Researcher: A binder for this FlgN family protein from Geovibrionaceae has to cover a helical surface where aromatic and aliphatic side chains lie among charged ones. How do we bury the greasy parts without leaving charges unpartnered?

The target sequence is: MELVKDLIDILKSQEKLYQEMKHILECETECVVTWDANKTIELVKKKDTLAYKEKILDEAFRTGLKKIEKELGVEKLRVQDVPEEFAGEYHSELTEIRLKLITVVKEVARLNDSLKILYKTNMSLIEGVFGRLGLAGKNTYGINKGYGKGKTSTISKTG

The starting minibinder, with 63 residues, is: SMLSVMARVYAALLQWIAKNGPEVKEEVLEIAKMAKDALDEPDDDKAEEKAEKVLEKVEKASQ

Here is the predicted structure of the unmutated complex.
């Protein structure tokens, strides 16, 4: 019972952290859409702090689950597999926090997938815009100044 | 994570473009290609490694 209470406390801390991560990812999505580099850097720092905290909580969760495995004499226990008779009065609360955590983890995963697409889209737009501007610029200078012009000198070809 | 590194690549690239304009065209194109390659990498560890290389390149070029 006390092991289950400790596990619930860890799960509640994880759920709160994932809600905060969800909020930051929603803000990041807005910054990427509006091309706000300064705010994007700000949000990355906050994300790094939350990722570090998540690693600590995940380790605590795994340790707490391991203790319950030892008590039950089982391996690879999942939160949903904790017997009701073992959880006692905490069974309902464990079930509730597990479902809340699953929900917000899925929301965070969806936001991450969406951001991956947004970053790819924005990189493609940069490629398209700068490719067309460069061709127009080179054509203008090439016509008047020759074709090999030192304008390639503004570009590092070795990379 | 790869996306955290990519957010930094994105921000650094935009700041560099805003400061230097079109004269950095081919480096911008190369960096954008490398970033897309990292984003398309299915292996999480390899994706992060690729993204770190892109970040190093954009930071070095922007000095």

Modeller: Every structure here is computed, as is every judgement that binding rises, falls or holds, so nothing is measured. Binder helix 1 runs past target W35, V44 and Y119, while helix 2 follows target K120, M123, E127 and F130. Each step edits the template, meaning the best binder so far.

Researcher: True or false: L3I, V9T and A11N together change predicted binding very little.

Modeller: False; it deteriorates sharply. In helix 1, L3 lies against target N112 and K116, V9 grazes M123, and A11 nestles against A37, T40 and I41. Asparagine may crowd that last spot, and beta-branched isoleucine and threonine suit helices poorly. The variant has no reliable pose, though, so the cause is open.

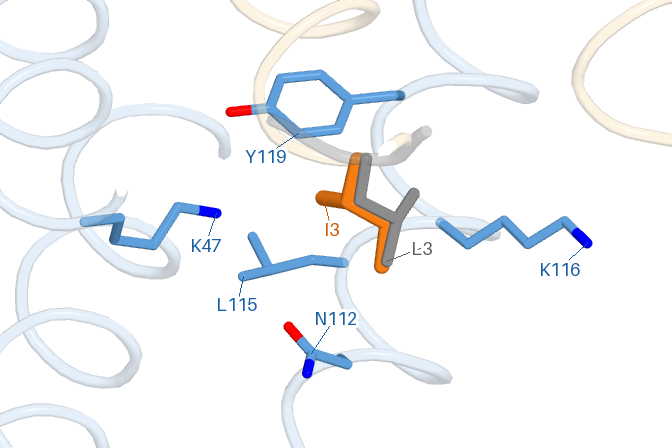
Binder edit L3I near target N112, K116 and Y119, with the old side chain gray, the new one orange and target residues blue. Dashes in these pictures mark polar contacts in a single prediction; the text follows the consensus of the predictions, so the two can differ.

Researcher: Is the A7L, K33R, K57N variant predicted to be stronger than the template, or weaker?

Modeller: Neither; it comes out about equal. Leucine at 7 trades alanine's contact with target Y119 for E28, T40, L43, V44 and K47, but the binder's S4 and Q15 lose hydrogen bonds, perhaps offsetting that. R33 only brushes target E127, and position 57 in helix 3 has no steady contact. The template stays.

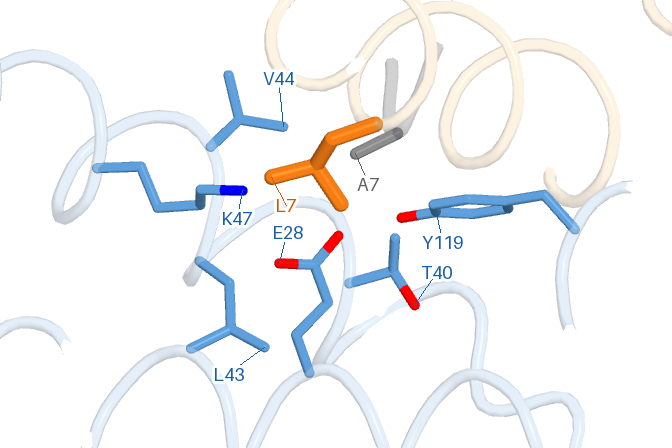
Binder edit A7L among target E28, T40, L43, V44, K47 and Y119.

Researcher: Could L13I, L14Y and E30D give a tighter hold?

Modeller: No, the predicted hold is far looser. I13 still meets target M123, Y14 still meets W35 and A37, and position 30 stays off the interface. Binder M6 loses target Y119 and binder Y10 loses its hydrogen bond to N122, which suggests helix 1 seats less well.

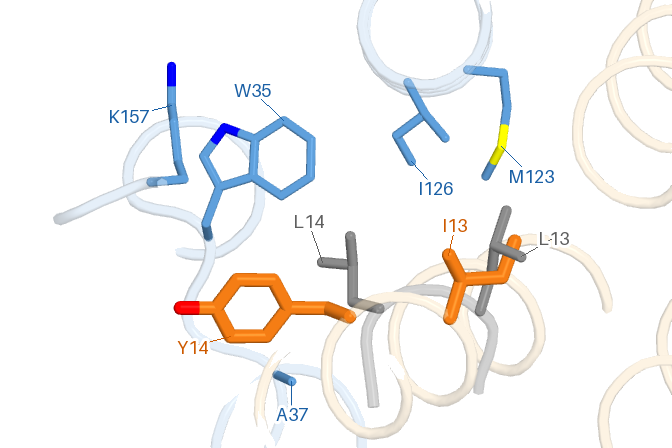
Binder edits L14Y and L13I beside target W35, A37 and M123.

Researcher: Your verdict on V24I with D40N: tighter, looser or the same?

Modeller: Much looser, by prediction. D40 in helix 2 forms a salt bridge with target K120, whereas neutral asparagine offers only a hydrogen bond. Losing the charge is a plausible cause, though V24I, in a loop with no steady target contact, could also matter.

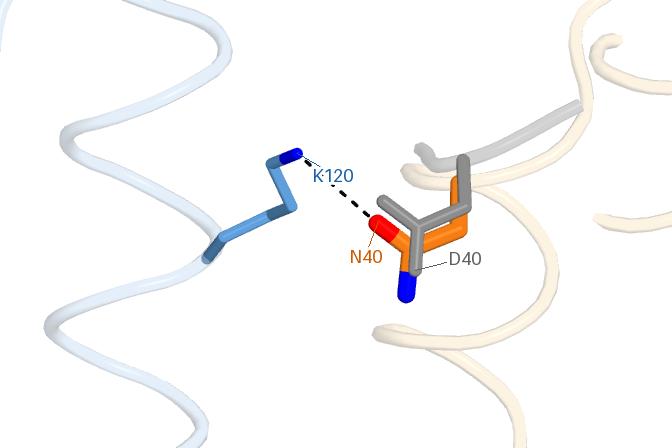
Binder edit D40N next to target K120.

Researcher: What is the expected outcome of K33R with K36L?

Modeller: Probably improved binding, and this becomes the template. K36 gives up a hydrogen bond to target S124 and a salt bridge to E127, while leucine packs against K120, M123, S124 and E127. R33 takes over the salt bridge. I infer a useful division of labour, with leucine covering the surface and arginine pairing the charge, although binder M6 and Y10 lose some contacts.

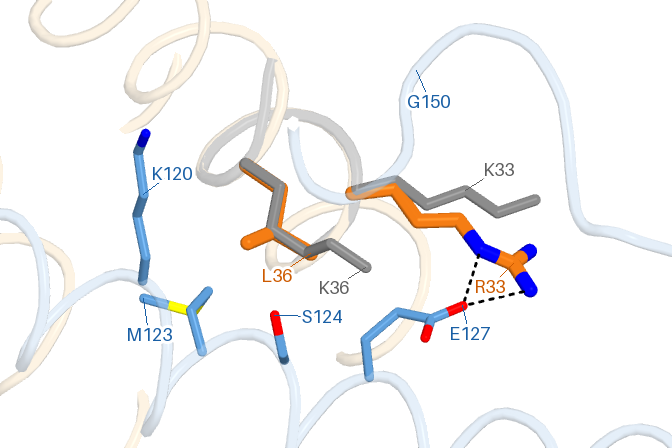
Binder edits K36L and K33R with target K120, M123, S124 and E127, the old binder overlaid on the new pose.

Researcher: True or false: I17K, P22W and A35Y leave predicted binding much as it is.

Modeller: False; it falls steeply. Tryptophan in the loop reaches target F130 and L133, and Y35 adds Y119 to alanine's contact with M123. But I17K puts a charge against target F130, and the binder's M2 and L13 lose contacts. The new rings may disturb the fit more than they help.

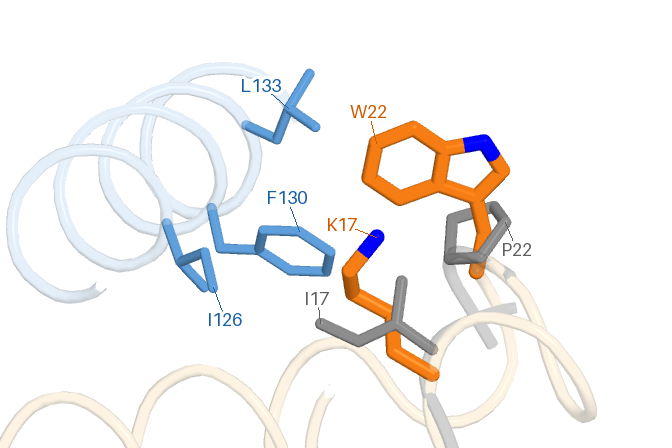
Binder edits I17K and P22W near target I126, F130 and L133.

Researcher: Does combining A7M, R8F and Y10W make a stronger binder or a weaker one?

Modeller: A far weaker one in the predictions, with no dependable pose. R8F removes the charge that pairs with target D48. The other edits enlarge A7, against target Y119, and Y10, among W35, Y119, N122 and M123. I cannot separate their effects.

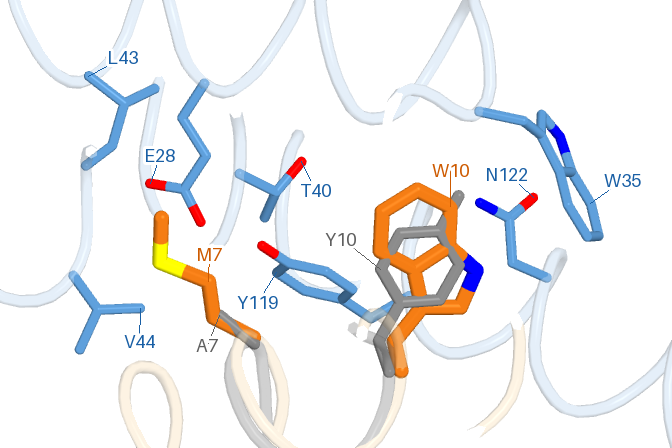
Binder edits Y10W and A7M near target W35, T40, V44, Y119 and N122.

Researcher: Might A11R with L29M tighten the hold?

Modeller: No, it is predicted to loosen greatly. R11 sits against target A37 and I41 as alanine does, but brings bulk and charge to a nonpolar spot, and nearby binder R8 loses V44. M29 keeps target G131 but loses E127. Crowding at 11 is one possible explanation.

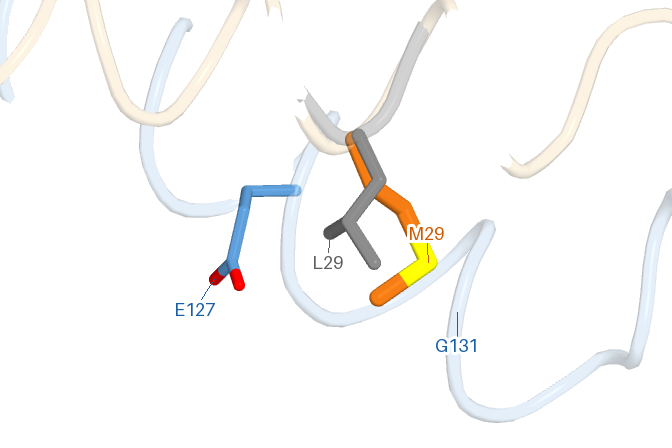
Binder edit L29M by target E127 and G131, with the old binder superposed on the new pose.

Researcher: How do you call P22K, L29I and R33W: tighter, looser or the same?

Modeller: Predicted much looser. Tryptophan cannot replace R33's salt bridge to target E127, isoleucine reshapes the side chain against E127 and G131, and the loop loses a rigid proline. With no trustworthy pose, these remain suspects only.

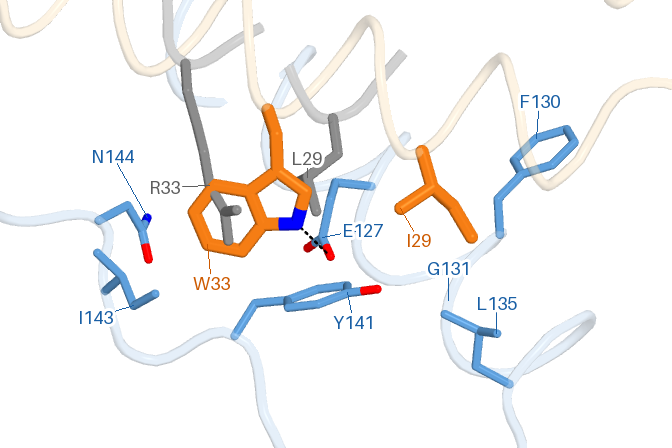
Binder edits L29I and R33W near target E127, F130 and G131.

Researcher: What should we expect from K25N, L39M and D40S?

Modeller: Probably greatly diminished binding. K25 lies along target F130 and G134, while the shorter asparagine hardly reaches F130. M39 adds target Y119 and M123, but S40 gives up the salt bridge to K120. As with D40N, losing this acid accompanies a large predicted drop, though neither step isolates it.

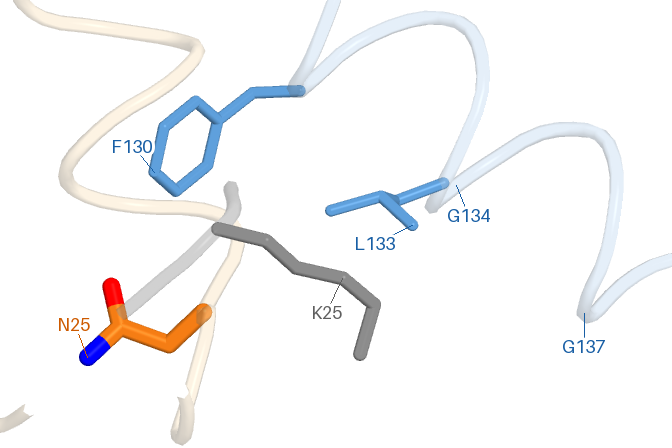
Binder edit K25N beside target F130, L133 and G134.

Researcher: True or false: E26R with L39E makes little difference to predicted binding.

Modeller: False; it deteriorates badly, and no convincing pose emerges. L39 rests on target K120, and glutamate removes that nonpolar cover while adding an acid beside binder D40. R26 could also repel target K138, which E26 just grazes.

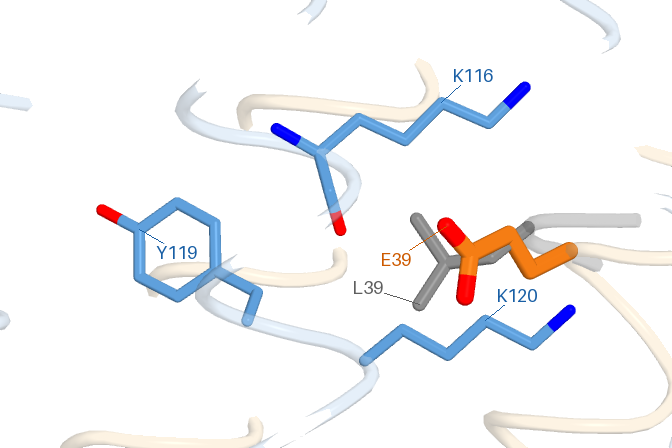
Binder edit L39E near target K116, Y119 and K120.

Researcher: Stronger or weaker with A7N and Y10W?

Modeller: Predicted far weaker, again without a credible pose. Asparagine puts a polar group where A7 meets target Y119, and tryptophan removes the hydroxyl with which Y10 can hydrogen-bond to N122. Both Y10W variants so far also change position 7, so neither convicts tryptophan alone.

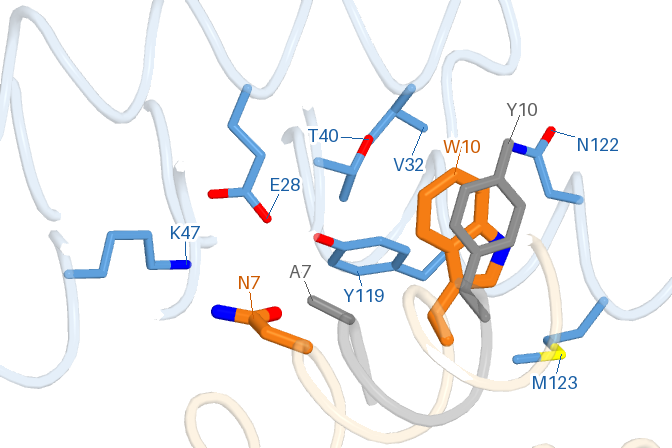
Binder edits Y10W and A7N near target V32, T40, Y119, N122 and M123.

Researcher: Could L3A, V28A and R33Q make the binder hold on better?

Modeller: No, the computed hold is much looser. A3 no longer reaches target N112 and K116, and binder M2 loses K116 too. A28 still touches target F130, with less side chain to offer, and Q33 touches E127 without a salt bridge. Lost packing and lost charge pairing may add up.

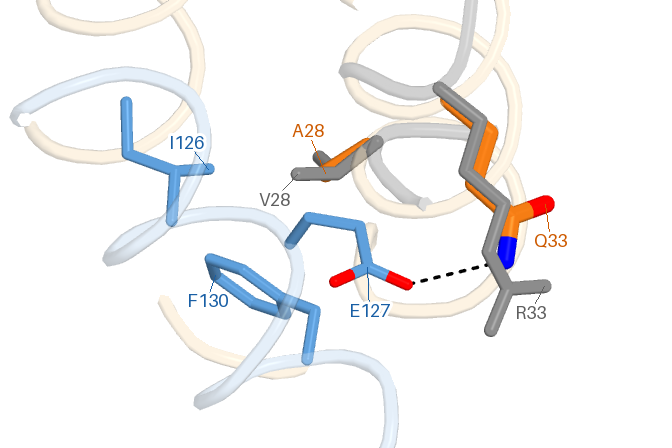
Binder edits R33Q and V28A with target I126, E127 and F130.

Researcher: And your verdict on Y10W, A12K and Q15L?

Modeller: Tighter, by prediction, so these enter the template. W10 loses tyrosine's hydrogen bond to target N122 but keeps its packing partners and adds V32 and T40. L15 swaps a hydrogen bond to target N38 for packing on A37 and N38, while K12 skims I41. Broader nonpolar coverage may explain the gain. Tryptophan evidently can fit with A7 and R8 intact, which casts suspicion on its earlier companions.

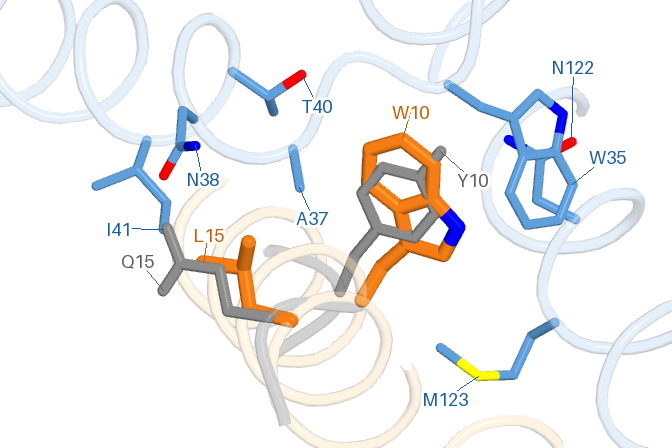
Binder edits Y10W and Q15L among target W35, A37, N38, T40, N122 and M123.

Researcher: What is the likely result of R8K with A32T?

Modeller: Probably unchanged binding, so the template stays. Lysine preserves arginine's packing on target V44 and its salt bridge to D48. Threonine at 32, in helix 2, adds target I126 to alanine's M123 and E127, without a net predicted benefit here.

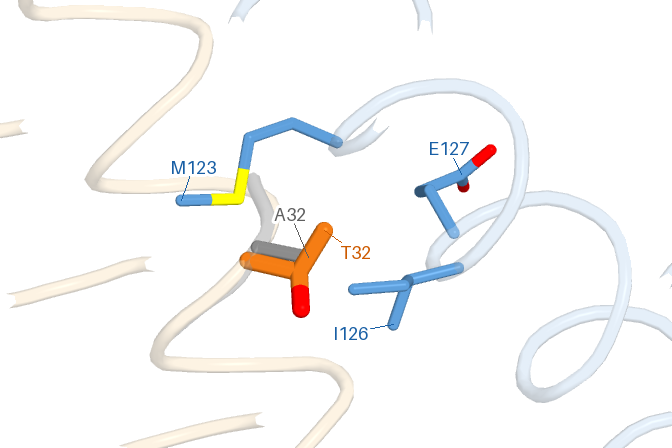
Binder edit A32T against target M123, I126 and E127.

Researcher: True or false: W16F, A32T and V54A barely alter predicted binding.

Modeller: False; it improves, and all are carried forward. T32 again reaches target I126, while binder M6, V9 and A11 gain packing on target Y119, M123 and T40, respectively. Positions 16 and 54 have no steady target contact before or after. They might adjust how the binder's helices sit together, but the contacts don't establish why this combination does better.

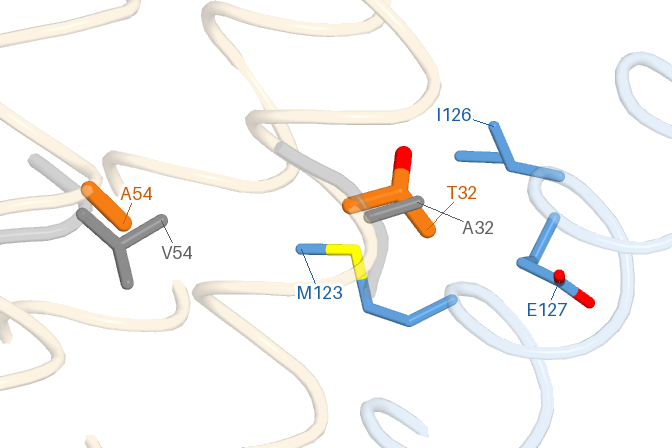
Binder edits A32T and V54A, shown with target M123, I126 and E127.

Researcher: Is the L14F, L29K, D40E variant stronger or weaker?

Modeller: Neither; predicted binding is about equivalent, and the edits are not kept. F14 retains target W35 and exchanges A37 for I155. K29 keeps target F130 but loses E127 and G131. E40 preserves the salt bridge to target K120, consistent with charge mattering more than length there.

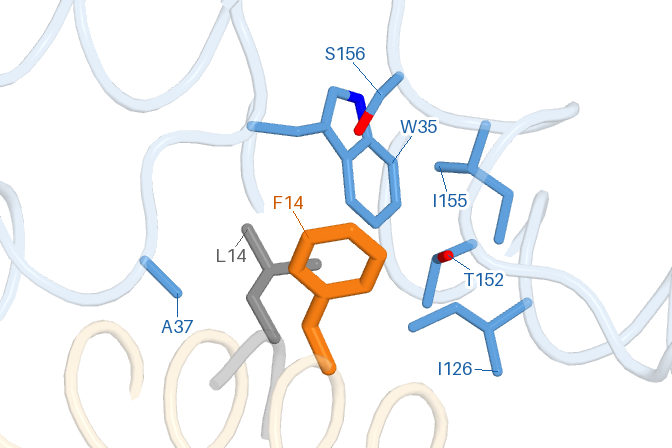
Binder edit L14F near target W35, A37 and I155.

Researcher: Which design is best overall?

Modeller: The one carrying Y10W, A12K, Q15L, W16F, A32T, K33R, K36L and V54A. It is predicted to bind far better than the start, with a confidently modelled interface.

Its sequence is: SMLSVMARVWAKLLLFIAKNGPEVKEEVLEITRMALDALDEPDDDKAEEKAEKALEKVEKASQ

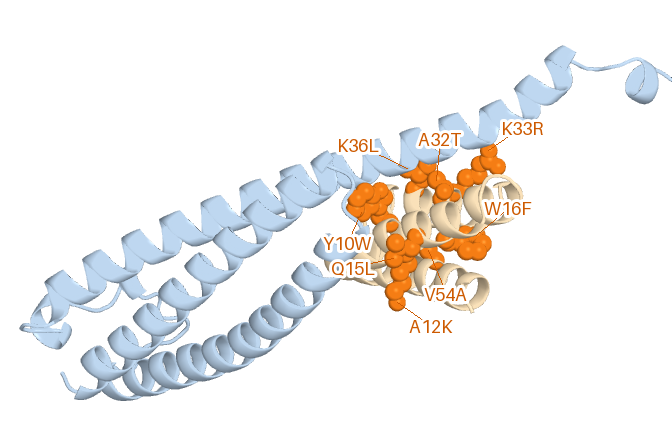
The whole final complex, with the target pale blue, the binder pale orange and side chains that differ from the start as orange spheres.

Researcher: So what does this target want from a binder?

Modeller: The predictions favor a nonpolar centre flanked by paired charges, although grouped edits make each assignment an inference. On binder helix 1, they favor a large aromatic at 10 between target W35 and Y119, alanine at 11, leucine at 3 and 15, and isoleucine at 17 against target F130. On helix 2, they favor leucine at 36 over target M123 and at 39 against K120, with valine at 28 and room for threonine at 32.

For charges, they favor arginine or lysine at binder position 8 facing target D48, arginine at 33 facing E127, and aspartate or glutamate at 40 facing K120. They argue against removing those charges, putting larger polar residues at binder positions 7 or 11, charging 17 or 39, and trimming the side chains at 3, 25 and 28.